Scientist: A valine on one strand of this alphaproteobacterial cupin sits under the binding loops of a nanobody, a greasy spot with charged residues on either side.

The target is: MAEQQYAKSGKPLGPIGTTILFENEHIRVWDISLPPKGHQPLHEHHHPYLIVPVSEGTSVMRWEDGHERQLVDVPGEVKYREASGGPHELFNLEDTEFKSILVEIKSAGSPK

The starting nanobody is: EVQLVESGGGLVQAGGSLRLSCVASGIAIGKLPLAWYRQPPGNERDWVATIRGDKIYYADSVKGRFTVSRDNAKNTLYLQMNSLEPEDTATYYCWDAIREIWGQGTLVTVSS

Modelled complex:
């Protein structure tokens, strides 16, 4: 069984994405799919990652202290993110499906 | 070169109103996805509102009190803030959601 992960606050952490699409020693590729107005529970990135939008999207990241960052996804506009800021959750603000690809870079951001 | 310049900040009593402006240069703001953020003293930047095409999204904490609008002839984005509370005290930033460019910020202080 996979071990349950917890934030430093003690809250349980969910997975980085919906489904793992590919993985090797260098990267892990996730599908991120949320229904209209859907929600991705609290999760935490431990590696830098790319966001590769599949659909146009408008979403909000919310951290445990309640601050938010709004994201606008445009297919063809890939974004790079550092694994910083701690655990957050994601809310789909659209009445359409949110779909994106997240590529974790496993060889970066890890301790030697 | 794209620049965003905020103005209209100041000191206001709780319950009061204030209108912020963000003048864009180097790009027409037309249907550009733009956002307002705020950074309370000693805290992270926190999303306030986004305008994307004909849609406007608000953070729960400001919904019903703040209104976003834009004037394409003046190439200016506005944030009308009503029923201000001390918790609204922050530096307010205009943000280009595509280029991820910030303005310099304008300080709003709401006194009790």
């Amino acid at each position: 069984m996979a071990e349950q992960q917890y934030a430093k606050s003690g809250k349980p952490l969910g997975p980085i994405g919906t489904t793992i699409l590919f993985e090797n020693e260098h990267i892990r590729v996730w599908d991120i799919s949320l229904p209209p107005k859907g929600h991705q529970p609290l999760h935490e990135h431990h590696h830098p990652y790319l966001i590769v939008p599949v659909s146009e999207g408008t979403s909000v990241m919310r951290w445990e202290d309640g601050h938010e960052r709004q994201l606008v996804d445009v297919p063809g506009e890939v974004k790079y993110r550092e694994a910083s800021g701690g655990p957050h959750e994601l809310f789909n603000l659209e009445d359409t499906e949110f779909k994106s690809i997240l590529v974790e870079i496993k060889s970066a951001g890890s301790p030697k | 070169e794209v620049q965003l310049v905020e103005s209209g900040g100041g000191l206001v009593q709780a319950g009061g109103s204030l209108r912020l402006s963000c003048v864009a240069s180097g790009i027409a703001i037309g249907k550009l996805p733009l956002a307002w953020y705020r950074q309370p003293p000693g805290n992270e930047r926190d999303w306030v509102a986004t305008i994307r095409g004909d849609k406007i999204y608000y953070a729960d904490s400001v919904k019903g009190r703040f209104t976003v609008s834009r004037d394409n002839a003046k190439n200016t984005l506005y944030l009308q803030m009503n029923s201000l509370e001390p918790e609204d005290t922050a530096t307010y930033y205009c943000w280009d959601a595509i280029r991820e460019i910030w303005g310099q910020g304008t300080l709003v202080t709401v006194s009790s």

Numbering is sequential along each chain, not by an antibody scheme. How does the binder meet that valine, Val72?

Colleague: Its loops gather around Val72, while its framework residues Tyr37, Glu44, Asp46 and Trp47 lie along the target strand from His67 to Gln70. Every structure and outcome here is computed, and no binding has been measured.

Scientist: The first trial is Glu100Gln, in the binder's CDR3. How does it fare?

Colleague: It is predicted to be severely damaging. Glu100 forms salt bridges with the target's Arg69, Lys79 and Arg81, and with glutamine no reliable complex emerges. The shape is nearly the same, so the missing negative charge is the likely cause.

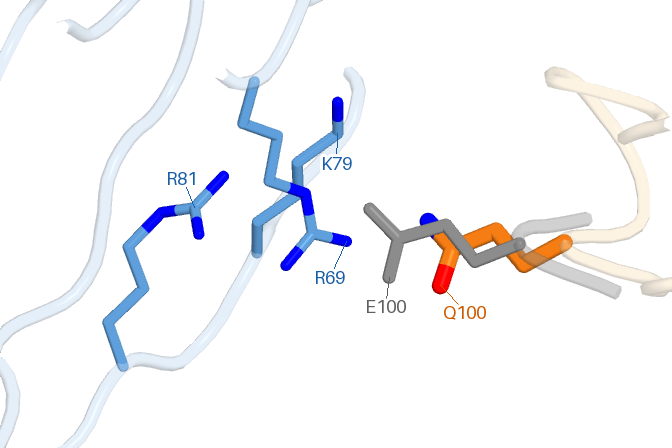
Glu100Gln beside target Arg69, Lys79 and Arg81, with the old side chain gray, the new one orange and target residues blue. Dashes in these pictures mark polar contacts in a single prediction; only those that persist from model to model count as bonds in the text.

Scientist: What about Arg52Phe and Ala59Arg in CDR2, with Ile98Val in CDR3?

Colleague: The set is predicted to be very damaging, leaving the docking uncertain. Arg52 pairs with the target's Glu56 and hydrogen-bonds to Thr58 and the backbones of Gly57 and Asp73, which phenylalanine cannot do. Ala59 and Ile98 only graze the target, so Arg52Phe is the suspect, though it isn't isolated.

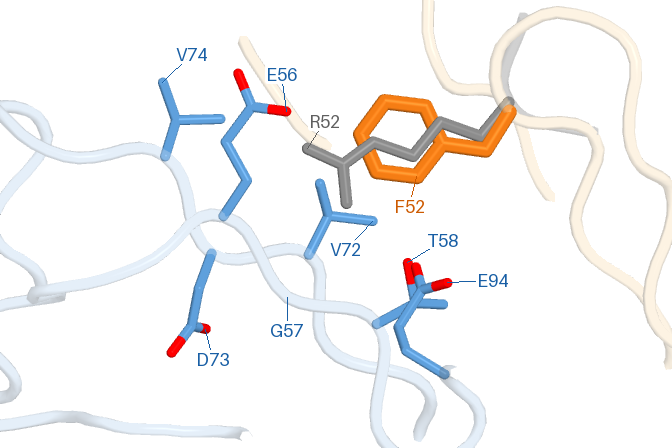
Arg52Phe, laid onto the earlier pose, near target Glu56, Thr58 and Val72.

Scientist: And Pro33Leu in CDR1, with Thr50Leu and Ala59Leu in CDR2?

Colleague: These are predicted to be highly damaging together. Pro33 rests on the target's Val72 and Thr50 hydrogen-bonds to its Gln70, but the variant finds no convincing placement. Leucines may crowd these spots, though the blame can't be divided.

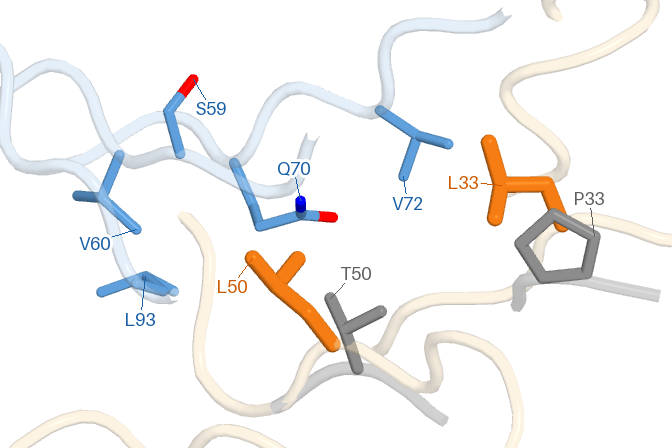
Pro33Leu and Thr50Leu, overlaid on the earlier pose, near target Gln70 and Val72.

Scientist: What does Tyr57Trp do in CDR2?

Colleague: It is predicted to be strongly damaging. Tyr57 lies against the target's Thr58 and Leu93 and hydrogen-bonds to Glu94. Tryptophan gives no dependable binding mode, perhaps because its double ring is too broad.

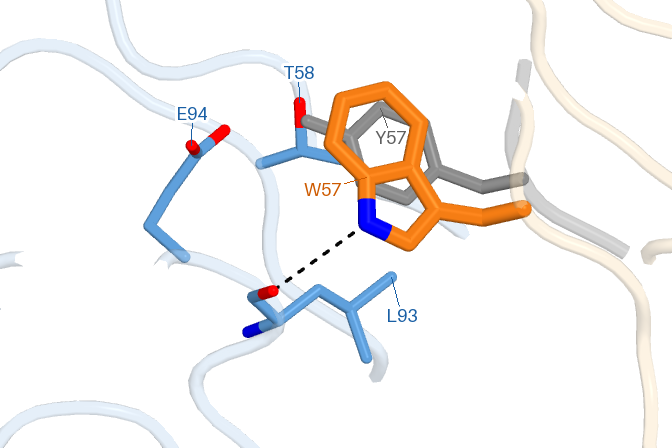
Tyr57Trp beside target Thr58, Leu93 and Glu94.

Scientist: And Arg52Lys?

Colleague: That is predicted to be advantageous, and it becomes the current lead. Lysine gives up arginine's hydrogen bonds to the target backbone but keeps Thr58 and Val72. It leans on Glu56 and makes its salt bridge with Glu94. A slimmer positive side chain may fit better between those glutamates.

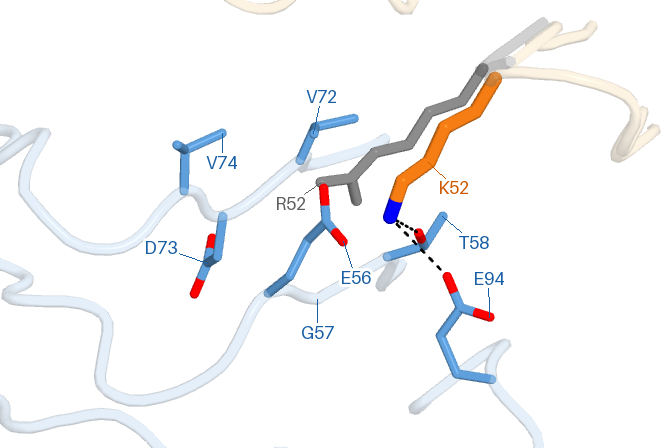
Arg52Lys among target Glu56, Thr58, Val72 and Glu94.

Scientist: How does Ala97Asn, in CDR3, compare with that?

Colleague: It too is predicted to be advantageous, so the current lead now carries Lys52 and Asn97. Alanine and asparagine both sit against the target's Val72. The larger residue may fill the space better, but the contacts don't explain the gain.

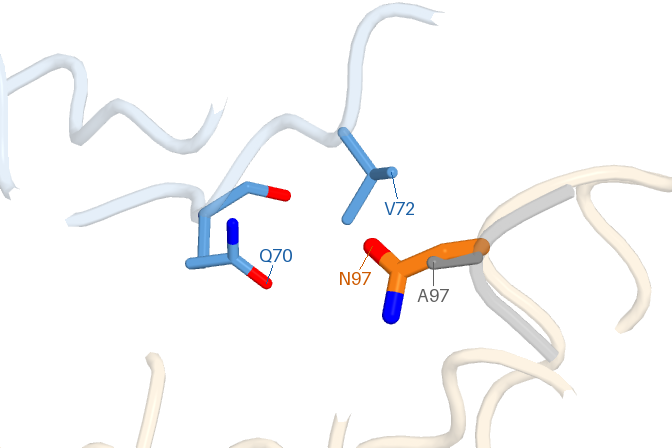
Ala97Asn next to target Gln70 and Val72.

Scientist: What happens with Tyr57Phe?

Colleague: It is predicted to be tolerated, without a gain, so tyrosine stays. The hydrogen bond to the target's Glu94 goes, while the ring still covers Thr58 and Leu93. That suggests the ring matters more than the hydroxyl.

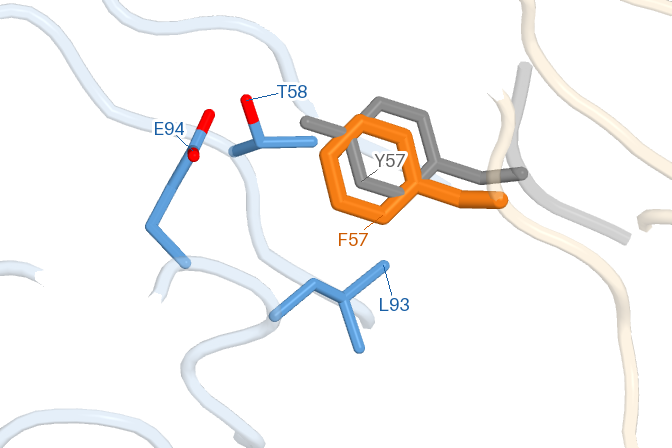
Tyr57Phe against target Thr58, Leu93 and Glu94.

Scientist: And Arg99Lys, in CDR3?

Colleague: This mutation is predicted to be neutral and isn't adopted. Neither side chain makes lasting contact with the target, and the charge is unchanged.

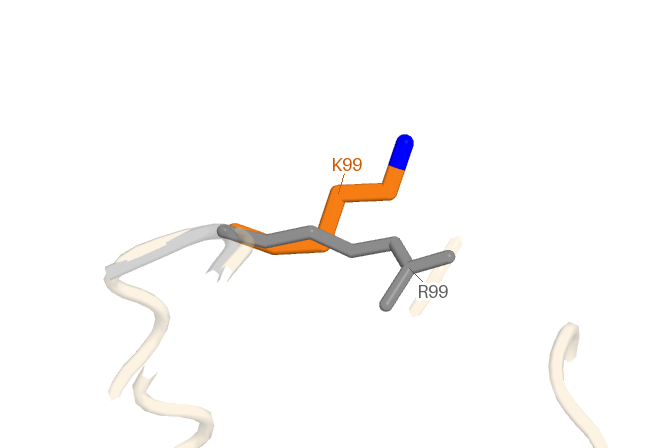
Arg99Lys, with no target residue near enough to draw.

Scientist: Next, Thr50Arg, Tyr57Leu and Ile98Val together?

Colleague: The combination is predicted to be severely damaging, with no trustworthy arrangement of the two proteins. It replaces both the threonine that bonds to the target's Gln70 and the ring on Leu93. Ile98 now bonds to the target's Lys79 through its backbone, which valine could also do, but no single cause is established.

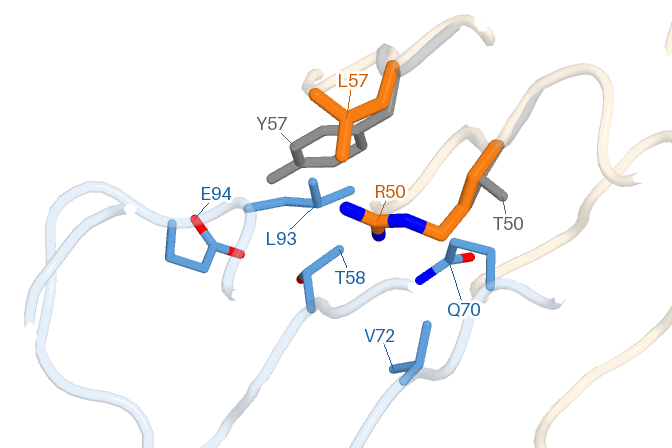
Thr50Arg and Tyr57Leu, set onto the earlier pose, near target Thr58, Gln70 and Leu93.

Scientist: What about Asn97Trp?

Colleague: It is predicted to be very damaging. Tryptophan still touches the target's Val72, but the binder's Lys52 loses its hydrogen bond to Thr58 and its packing and salt bridge with Glu56. The bulk probably pushes the binder out of position.

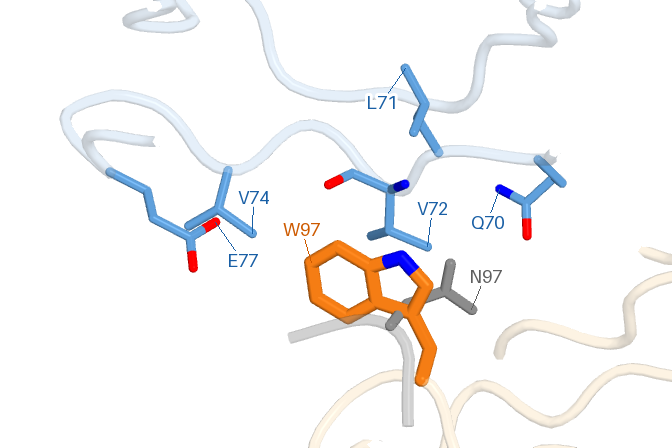
Asn97Trp near target Leu71, Val72 and Val74.

Scientist: And Leu32Thr in CDR1, Ile56Leu in CDR2 and Arg99Lys?

Colleague: Together they are predicted to be advantageous, and all three enter the current lead. None of these positions steadily touches the target before or after, and Lys52 even loses a salt bridge with the target's Glu56, so contacts offer no explanation. Arg99Lys alone is neutral, which hints at the other two or the combination.

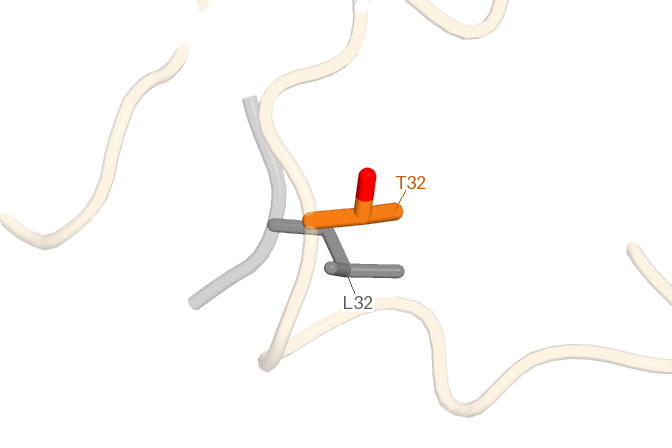
Leu32Thr, with no target residue in drawing range.

Scientist: How does Glu100Asp fare?

Colleague: It is predicted to be strongly damaging. In the current lead, Glu100 lies along the target's Lys79 and forms salt bridges with it and Arg81. Aspartate merely brushes Arg69. It has the same charge but is one carbon shorter, so reach seems to matter too.

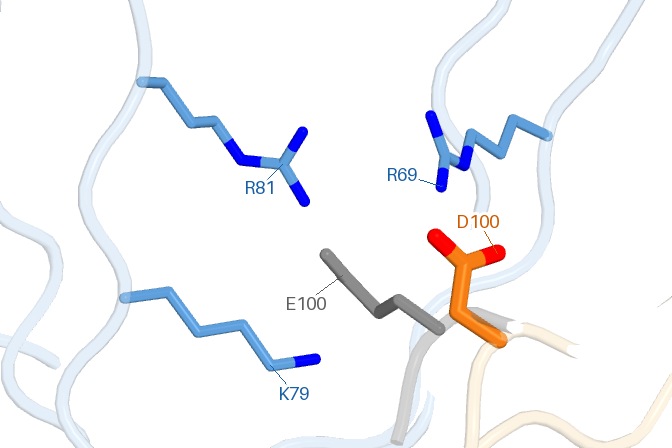
Glu100Asp facing target Arg69, Lys79 and Arg81.

Scientist: And Asn97Asp?

Colleague: That is predicted to be tolerated, about level with the current lead, which keeps asparagine. In place of packing against the target's Val72, aspartate hydrogen-bonds to that residue's backbone, touches Leu71 and pairs with Arg69. The backbone bond to Lys79 shifts from binder residue 98 to 97, and Ile98 settles on the target's Val74. The cost of burying a charge may offset the new interactions.

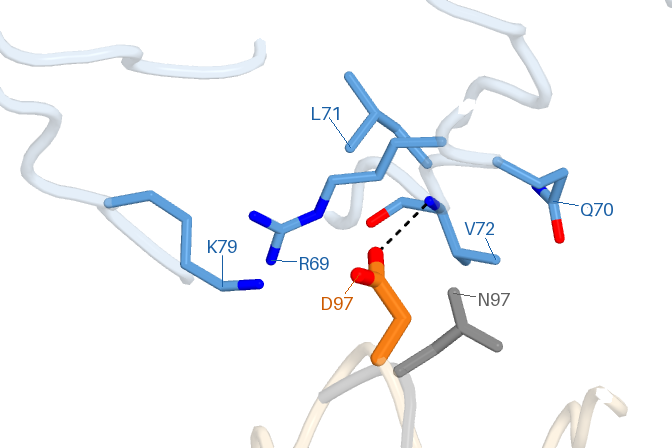
Asn97Asp among target Arg69, Leu71, Val72 and Lys79.

Scientist: What does Tyr57Arg do?

Colleague: It is predicted to be highly damaging. Arginine still lies on the target's Thr58 and Leu93, hydrogen-bonds to Thr58 and forms a salt bridge with Glu94. But the binder's Lys52 loses those same two polar partners and turns to Glu56. The two positive side chains appear to compete.

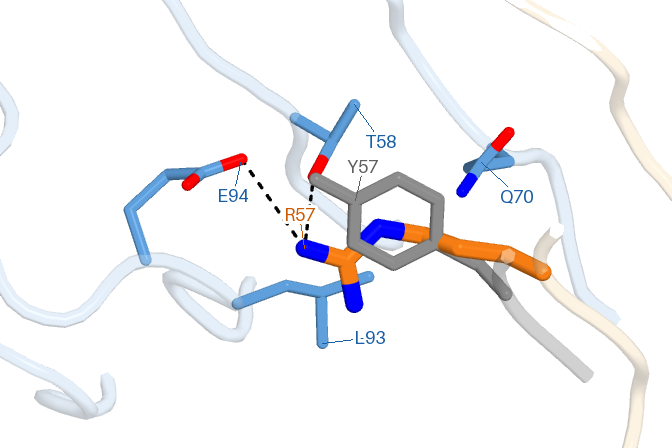
Tyr57Arg beside target Thr58, Leu93 and Glu94.

Scientist: And Tyr57Ser?

Colleague: Serine is also predicted to be severely damaging. It loses tyrosine's contacts and only skims the target's Gln70, while Lys52 again lets go of Thr58 and Glu94. The ring may both cover Leu93 and help hold that lysine in place.

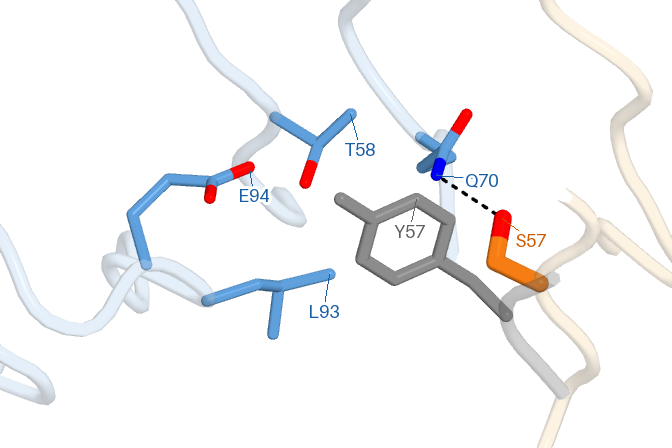
Tyr57Ser near target Thr58, Gln70 and Leu93.

Scientist: What about Thr50His and Lys55Glu in CDR2, with Trp95Gln in CDR3?

Colleague: This trial is predicted to be very damaging, and the complex can't be modelled with confidence. Lys55 forms a salt bridge with the target's Glu94, which glutamate should repel. Thr50's hydroxyl is lost too, as is Trp95, which lightly touches the target's Arg69. Any of them could be responsible.

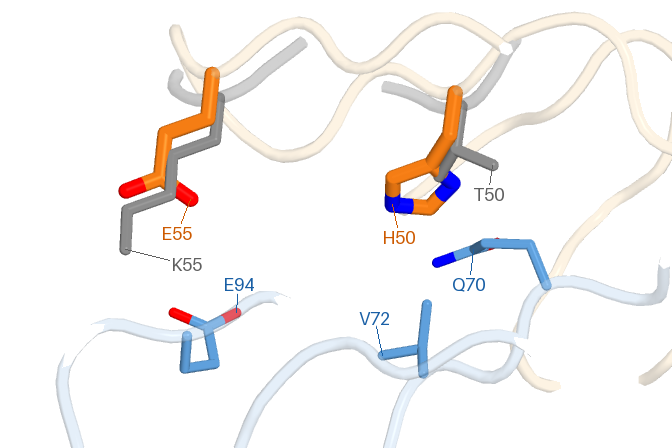
Thr50His and Lys55Glu near target Gln70, Val72 and Glu94.

Scientist: And Thr50Ile by itself?

Colleague: It is predicted to be strongly damaging, with no clear docking position. Isoleucine branches like threonine but is larger and cannot hydrogen-bond to the target's Gln70. Either difference could matter, and this position may have contributed to the earlier losses in combinations that changed it.

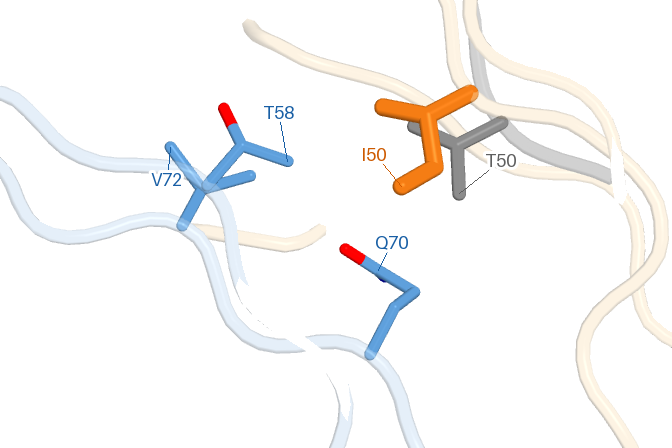
Thr50Ile beside target Thr58, Gln70 and Val72.

Scientist: How does Pro33Lys fare?

Colleague: It is predicted to be highly damaging. Proline sits against the target's Val72, whereas the lysine variant has no credible bound structure. A long, charged side chain probably suits that greasy spot poorly, and the loop may miss proline's rigidity.

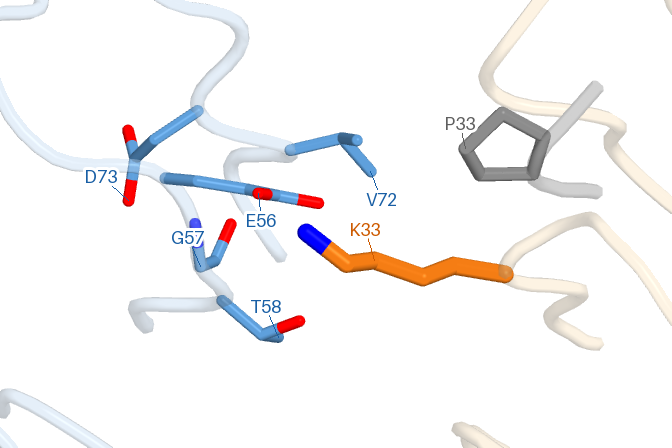
Pro33Lys near target Glu56, Thr58 and Val72.

Scientist: So which design comes out best?

Colleague: The one carrying Leu32Thr, Arg52Lys, Ile56Leu, Ala97Asn and Arg99Lys. It is predicted to be far better than the start, with a confidently modelled interface.

Its sequence is: EVQLVESGGGLVQAGGSLRLSCVASGIAIGKTPLAWYRQPPGNERDWVATIKGDKLYYADSVKGRFTVSRDNAKNTLYLQMNSLEPEDTATYYCWDNIKEIWGQGTLVTVSS

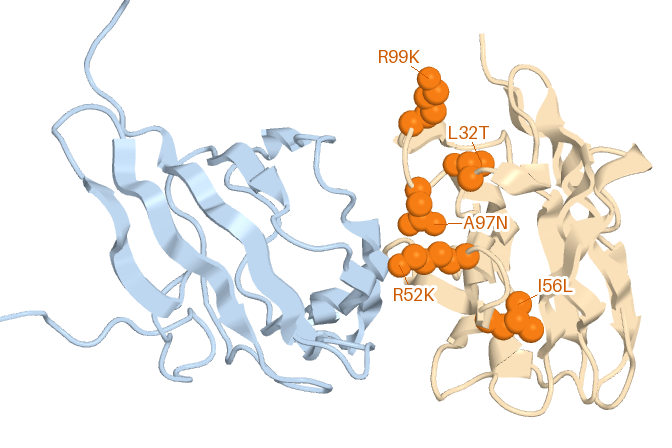
The final complex, with the target pale blue, the binder pale orange and side chains that differ from the start as orange spheres.

Scientist: What does this target want from a binder?

Colleague: The predictions favor compact side chains around the target's Val72: proline at binder position 33, and asparagine or aspartate at 97. They favor threonine at 50 for Gln70, and a six-membered aromatic ring at 57 over Thr58 and Leu93.

They also favor matching charges at each side. Lysines at binder positions 52 and 55 meet the target's Glu94, while a full-length glutamate at 100 reaches Lys79 and Arg81. The framework contacts along His67 to Gln70, including Trp47's backbone bond to Glu68, persist in the final design, though no trial changes those binder residues.

The changes to avoid, by these predictions, are neutralizing or shortening Glu100, putting tryptophan at 57 or 97, shrinking 57 to serine or making it positive, and replacing Pro33 with lysine or Thr50 with a larger residue.